Client: The target is nickel import system ATP-binding protein NikD: MSETILEVTDLKTQFYTERGVVRAVDGVSFDVKQGEIVGLVGESGAGKSVTTSSVMRLIEEPGEVVGGEVDYMGRTIVGFDDTGEELVPRDDMLSESEMREDVRGNEIAIIFQDPMESLNPVYTVGGQVKEFIEINRDIDGKEAKAEAIEMLRRVGIPEAAERYDDYPHEFSGGMRQRVLIAMALGCRPNLIIADEPTTALDVTVEGQILELVDDLQEEFGTSFIWVTHDMGVVAEICDRVNVMYLGQIVEQGPVDEIFHDTQHPYTEALLNSIPRPDRTVGDLEPIEGTMPGAMNPPSGCRFHPRCPDAREPCREVAPEFRVAAETADGSPHRAACLKHEDVGYWDAGPLDSGASETTPAGADAAAEEGER

My starting minibinder is: DDPDFDIFVFMAEYMPGRWSAIAFVIDDKTEQAEHLNLVQTFDKDLSRAFLIRVARDYLRENR

Backbone model:
């Protein structure tokens, strides 16, 4: 049986604002296996970062994790009991002290992006990596320094022993990002959450970091959650992919199946926006339309207003997240699309691309061509 | 600063003496939500003010 290290089930996180309730994560389920790189992908605002922040229990007012379960190697990070009237947090959830001391940084680590505040400008880079190691591991300062230098070397900092004494301003953005990777790895975590860690990097530096991630995965057996809106990066490094749309997972499966046997129109649209390879992140063709707000999501399939394949049931029936295709290795390929359900999708005609009622249902029922 | 946006900064103690921060921005007109960087900081007050400034600058530049 596959060794699962993280299991997320029906996770729900809401924000209570003066304008209403934002359902930023609205029933998300996925798992991570030991030594696996799992993608969490979608447009900005889809709930990716809120999902990972919820897994780490870093959400606070006006946000709240209101449902679901997060299990890390048999330990409950998030869990609820159903009283019939409401969900109440489980008594066996890890305490906040346990999260701070036993999970964050040493079991599950986040690779933080480097805005100017992640590294303290008045201390050396090496000293800060050493400090992270000392906080999360019980080793002496001489050993922690040796580990810090080794981690800087492993992330590709040239002349790491000499540059240990350099300050953050002496490093390029790509090198500072590699330092943040070294800080996370120096703590020897079993799982790393990398939230858009290469978005600001040029293509060449991004490629170097992705290669490094593969090398470290092979050597340490580290598992990753790679959060990105860039399907090109997903194709490069991920084993399995979760595609998020408006707080929900709409497609999930092995990366090769997602790319070559796509089962959700949203995923297909994302794949058609893959950037051109060059020295910088090139021009992306955005998916048509904009993601709706999470306060009042569309009825039925939430993607239906932007979906070229939408039909009348898509306006009214919420799709179930179910097995949608067979895979070469027998692992599940799931999608939340009414094409895979017995709800009359195929009996309905395509919707018009405009707002008008232009095609009578009986006029083109035998053929789905020629409209417009 | 801008009546069309709500900015929220979540600050949690990630490890003893170290804080994580995320800014959550809602565009009132489109109801589209944006999440600004998850960062670790050595000074929770400085990073909150910094994240609020970053969010405001982003909103001015992308309107």
């Amino acid at each position: 049986m596959s060794e699962t290290i993280l299991e997320v089930t029906d996770l729900k996180t809401q924000f209570y604002t003066e304008r209403g309730v934002v359902r930023a994560v609205d029933g998300v389920s996925f798992d991570v296996k030991q030594g696996e790189i799992v993608g969490l992908v979608g447009e900005s605002g889809a709930g990716k970062s809120v999902t990972t922040s919820s897994v780490m229990r870093l959400i606070e007012e006006p946000g709240e994790v209101v449902g679901g379960e997060v299990d890390y190697m048999g330990r409950t990070i998030v869990g609820f009991d159903d009283t019939g009237e409401e969900l109440v947090p489980r008594d066996d959830m890890l305490s906040e002290s346990e999260m701070r001391e036993d999970v964050r940084g040493n079991e599950i680590a986040i690779i933080f992006q480097d805005p100017m505040e992640s590294l303290n400008p008045v201390y050396t880079v090496g000293g800060q990596v050493k400090e992270f190691i000392e906080i999360n591991r019980d080793i002496d300062g001489k050993e922690a320094k040796a580990e810090a230098i080794e981690m800087l070397r492993r992330v590709g900092i040239p002349e790491a022993a000499e540059r240990y004494d350099d300050y953050p301003h002496e490093f390029s953005g790509g090198m500072r990002q590699r330092v943040l990777i070294a800080m996370a790895l120096g703590c020897r975590p079993n799982l790393i959450i990398a939230d858009e860690p290469t978005t600001a990097l040029d293509v060449t530096v991004e490629g170097q970091i992705l290669e490094l991630v593969d090398d470290l995965q092979e050597e340490f057996g580290t598992s990753f959650i790679w959060v990105t809106h860039d399907m090109g990066v997903v194709a490069e490094i991920c084993d399995r992919v979760n595609v998020m749309y408006l707080g929900q997972i709409v497609e999930q499966g092995p990366v090769d199946e997602i790319f070559h046997d796509t089962q959700h129109p949203y995923t297909e649209a994302l794949l058609n926006s893959i950037p051109r390879p060059d020295r910088t992140v090139g021009d992306l063709e955005p998916i048509e339309g904009t993601m709706p707000g999470a306060m009042n999501p569309p009825s039925g399939c939430r993607f239906h207003p932007r979906c070229p394949d939408a039909r009348e049931p898509c306006r009214e029936v919420a799709p179930e997240f179910r097995v949608a295709a067979e895979t070469a290795d027998g692992s599940p390929h799931r999608a939340a699309c009414l094409k895979h359900e017995d709800v009359g999708y195929w009996d309905a005609g395509p919707l018009d691309s405009g707002a008008s009622e232009t095609t009578p249902a009986g006029a083109d029922a035998a053929a789905e061509e020629g409209e417009r | 600063d801008d009546p069309d946006f709500d900015i929220f900064v979540f600050m949690a103690e990630y490890m003893p003496g170290r804080w994580s921060a995320i800014a959550f921005v809602i565009d009132d007109k489109t109801e589209q939500a944006e999440h600004l960087n998850l960062v670790q900081t050595f000074d929770k007050d400085l990073s909150r003010a910094f994240l609020i400034r970053v969010a405001r600058d982003y909103l001015r530049e992308n309107r």

Consultant: All structures and outcomes here are computed predictions, with no experimental confirmation.

Client: The first mutant has P3E, Y14V and R18K. Binder Pro3 has no steady contact, Tyr14 hydrogen-bonds to target Ile110's backbone amid Met56, Leu58, Arg104 and Phe112, and binder Arg18 pairs with target Glu131. Is it worth synthesizing for tighter binding?

Consultant: Probably not; predicted binding looks unchanged. Val14 touches only target Leu58, and Lys18 trades the salt bridge for target Phe132. The contacts don't explain why these losses are tolerated.

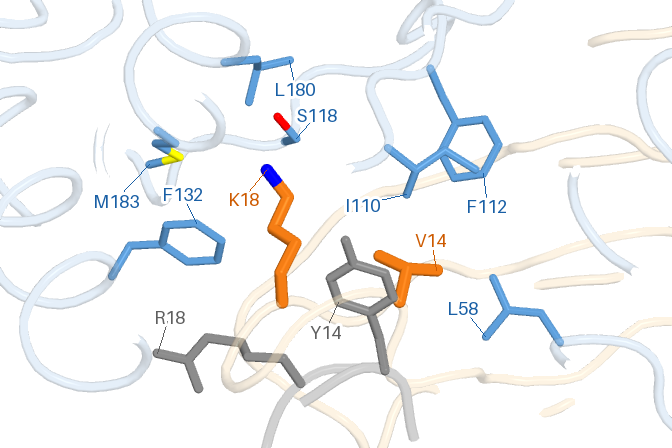
Y14V and R18K, with old side chains gray, new ones orange, and target residues including Leu58, Ile110 and Phe132 blue. The close-ups each come from a single predicted structure, whose polar contacts are dashed; a bond that most other predictions lack is treated as absent in the text.

Client: Binder Glu13 contacts target Arg100 and Arg104, while Met15 and Glu31 touch target Phe132 and Met295, respectively. With E13D, M15Y and E31V, does it bind more tightly than the start?

Consultant: No, less tightly, by prediction. Its placement is too uncertain to read contacts or blame one swap.

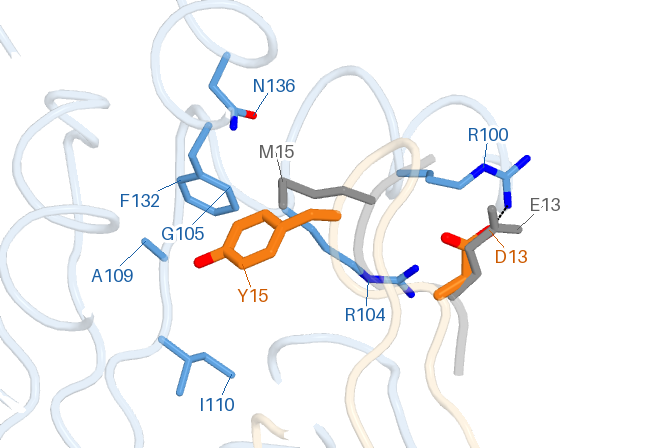
M15Y and E13D near target Arg100, Arg104 and Phe132.

Client: Binder loop residue Asp28 forms a salt bridge with target Arg19. Is D28W predicted to strengthen or weaken binding?

Consultant: Predicted to strengthen it, making this the running best. Trp28 lies against target Thr17, Arg19, Val22 and Met295, while binder Asp4 now pairs with that arginine. The broad ring probably adds packing at little electrostatic cost.

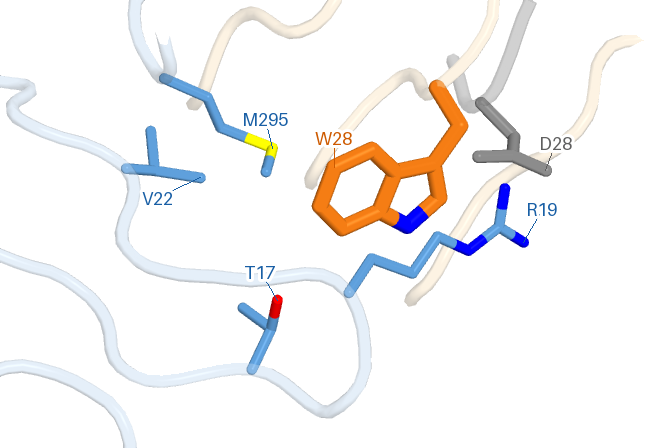
D28W near target Thr17, Arg19, Val22 and Met295.

Client: Binder strand residues Phe10, Ile22 and Val39 touch target Glu60, Leu58 and Glu117, respectively. Is a mutant with F10W, I22F and V39G worth making?

Consultant: Yes, likely; predicted binding improves greatly, and it becomes the running best. The binder shifts, with Trp10 meeting target Phe15, Ile59 and Glu60 and hydrogen-bonding to Leu58's backbone. Binder Phe22 still touches that leucine, and Gly39 hardly touches anything. Tryptophan's larger ring and NH donor plausibly help, but no swap is isolated.

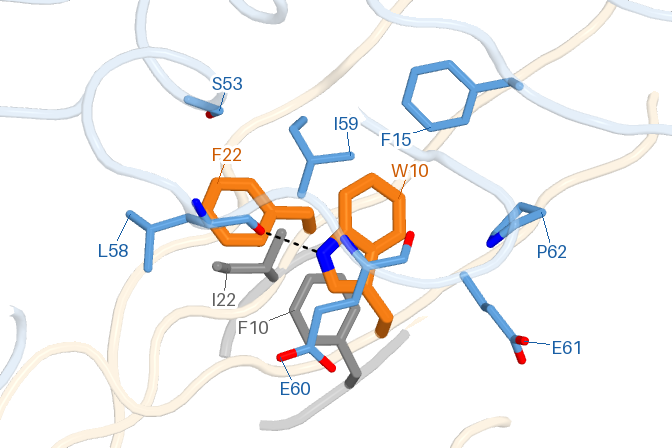
F10W and I22F near target Phe15, Leu58, Ile59 and Glu60.

Client: Binder Ala12 rests on target Leu58 and Glu60. Does the A12K mutant bind more tightly than the running best?

Consultant: No, about as tightly in the model. Lys12 adds salt bridges to target Glu60 and Glu96 and a hydrogen bond to Arg57's backbone. Repulsion from nearby target Arg104 may offset them.

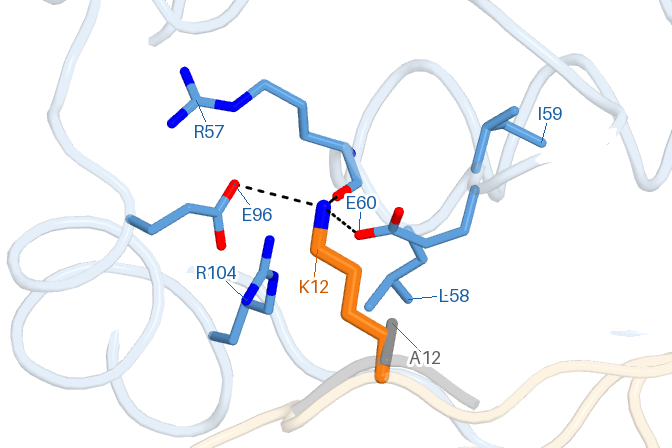
A12K near target Arg57, Glu60, Glu96 and Arg104.

Client: Binder Trp10 bonds to target Leu58's backbone, Tyr14 to those of target Gly105 and Ile110, and helix residue Val54 touches target Pro115 and Met116. Should W10V, Y14Q and V54F strengthen or weaken binding?

Consultant: They are predicted to weaken it greatly. Val10 keeps only target Glu60, Gln14 only target Leu58 and Arg104, and Phe54 retains both partners. Losing two aromatic rings and their hydrogen bonds is the likely cause.

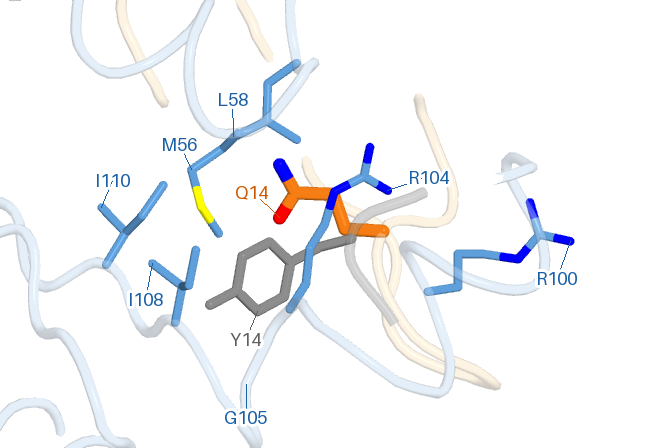
Y14Q near target Met56, Leu58, Arg104 and Ile110.

Client: Binder Phe8, on the first strand, sits against target Thr17 and Pro62. Is F8L worth synthesizing?

Consultant: Probably not; computed binding looks unchanged. Leu8 keeps only target Pro62, suggesting a smaller hydrophobic group suffices.

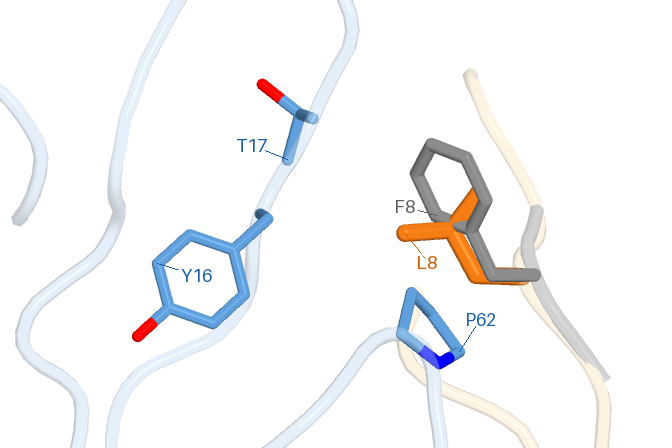
F8L near target Tyr16, Thr17 and Pro62.

Client: Next are Y14M, I26T and Q32I. Binder Tyr14 has its bonds to the target backbone, Ile26 touches target Thr17, and Gln32 bonds to target Met291's backbone. Is binding tighter than for the running best?

Consultant: No, it is predicted to be far weaker. Met14 touches target Leu58, Arg104 and Ile110 without hydrogen bonds, while binder Thr26 and Ile32 only graze the surface. Lost polar anchoring may matter, though the swaps can't be separated.

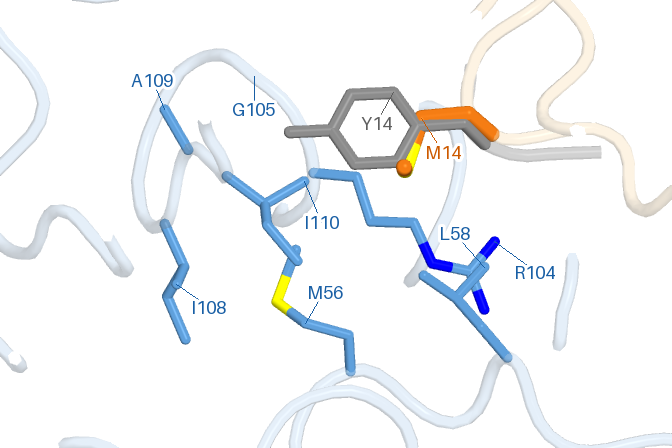
Y14M near target Leu58, Arg104 and Ile110.

Client: Binder Phe8 touches target Thr17 and Pro62, and Ala12 touches target Leu58 and Glu60. Are F8Y and A12K together predicted to strengthen or weaken binding?

Consultant: Neither; predicted binding stays about the same. Tyr8 adds a hydrogen bond to target Glu18's backbone, and Lys12 repeats its earlier contacts. Since A12K alone is neutral, the extra hydroxyl apparently contributes little.

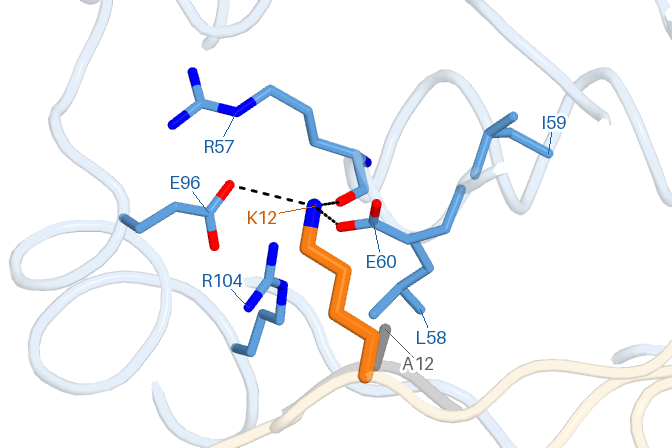
A12K near target Arg57, Leu58, Glu60 and Glu96.

Client: Binder Asp4 now lacks a steady partner, Leu38 bonds backbone to backbone with target Met116, and helix residue Tyr58 bonds to target Gln113 and touches Pro115. Are D4K, L38A and Y58W worth making together?

Consultant: No, that mutant is expected to bind worse. The binder shifts, Lys4 and Ala38 merely brush target Arg19 and Glu117, and Trp58 has no stable contact. Losing both hydrogen bonds may loosen this side.

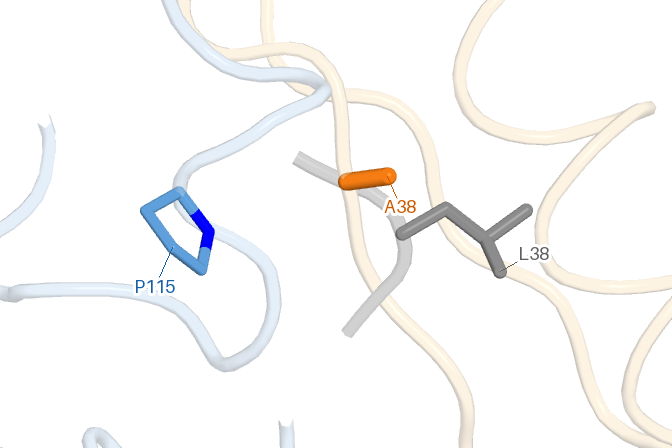
L38A near target Pro115.

Client: Binder Thr41 touches target Met116, and Tyr58 meets target Gln113 and Pro115. With T41Y and Y58W, does it bind more tightly than the running best?

Consultant: No, less tightly in the prediction. The binder moves again, Tyr41 only skims target Met116, and Trp58 disengages. The recurring Y58W is suspect, perhaps for losing the hydroxyl, but never appears alone.

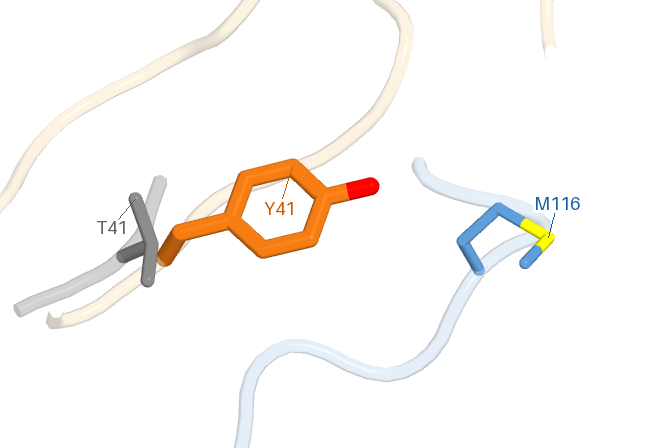
T41Y near target Met116.

Client: Binder Tyr14 bonds to the backbone of target Gly105 and Ile110, and Leu38 to that of target Met116. Should Y14N with L38I strengthen or weaken binding?

Consultant: The pair is predicted to weaken it. Ile38 keeps its backbone bond. Asn14 touches target Leu58 and Arg104, with a backbone bond to the latter, but seems too short to reach tyrosine's other partners.

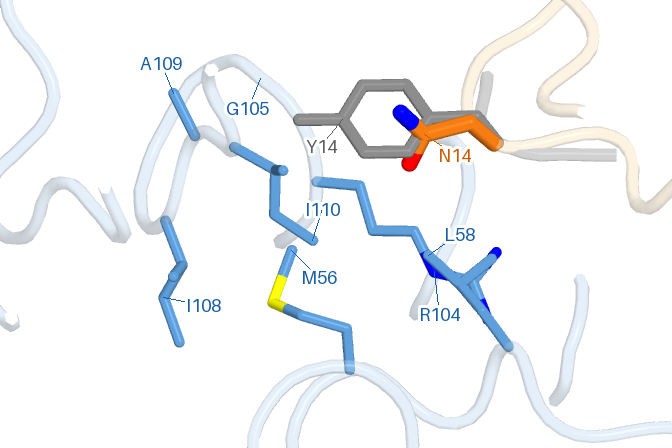
Y14N near target Leu58, Arg104, Gly105 and Ile110.

Client: Binder Met15 touches target Phe132 and Asn136, Glu34 bonds to target Ser44, and Gly39 makes scant contact. Is a mutant with M15Y, E34V and G39S worth synthesizing?

Consultant: No, its modelled binding is worse. Tyr15 meets target Arg100, Phe132 and Ile135, and Ser39 bonds to target Ser118, but Val34 loses its hydrogen bond. That loss may outweigh the gains, though any of the swaps could contribute.

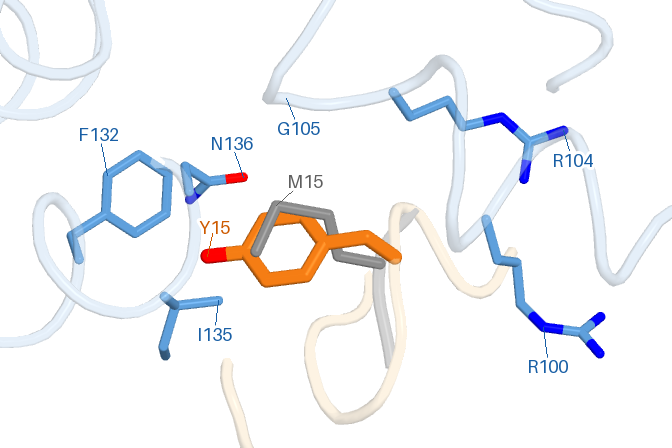
M15Y near target Arg100, Phe132, Ile135 and Asn136.

Client: In the binder's loops, Trp28 touches target Thr17, Arg19 and Met295, and Phe42 touches target Asn120. Do W28K and F42R give tighter binding than the running best?

Consultant: Yes, predicted binding is tighter, and both are kept. Arg42 forms a salt bridge with target Glu131. Lys28 scarcely reaches target Arg19, which now pairs with binder Asp6. These charge pairs may more than repay the lost packing.

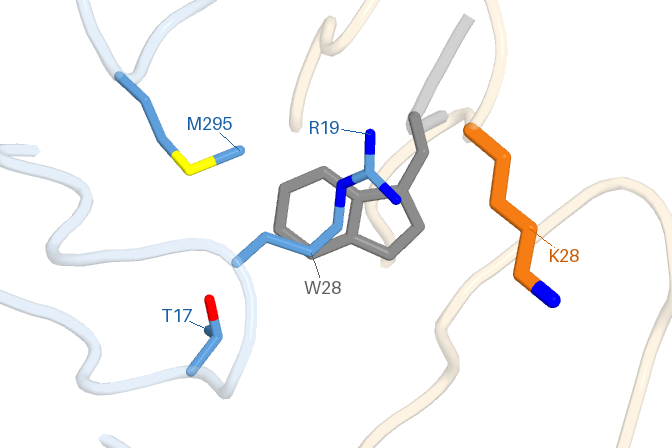
W28K near target Thr17, Arg19 and Met295.

Client: Which design is best overall?

Consultant: That last mutant, predicted to bind far better than the start. It carries F10W, I22F, D28K, V39G and F42R: DDPDFDIFVWMAEYMPGRWSAFAFVIDKKTEQAEHLNLGQTRDKDLSRAFLIRVARDYLRENR

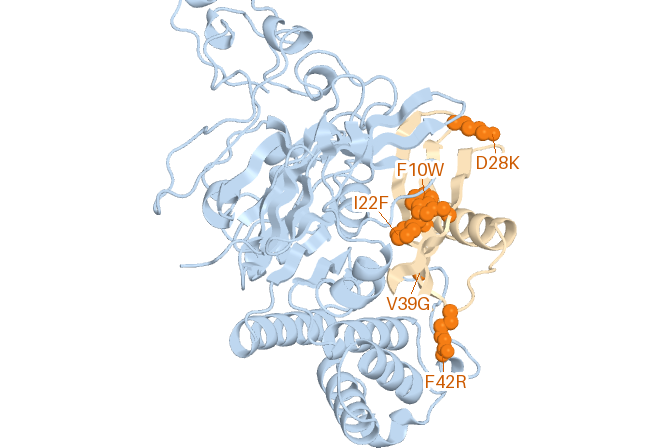
The final complex, with the target pale blue, the binder pale orange and side chains differing from the start as orange spheres.

Client: What does this target want from a binder?

Consultant: The predictions favor aromatics around target Leu58: binder Trp10 and Tyr14, which also hydrogen-bond to the target backbone, alongside Phe22. They favor keeping binder Met15 against target Phe132, and polar Gln32, Glu34 and Arg42 facing target Met291, Ser44 and Glu131, with Tyr58 beside target Pro115. Most of this evidence comes from combined swaps.

Binder position 8 accepts leucine, phenylalanine or tyrosine, position 28 need not stay aromatic, and lysine at 12 adds nothing evident. The predictions argue against combinations containing M15Y or Y58W, or shrinking Trp10 or Tyr14, although a mutant containing Y14V is tolerated in the starting design.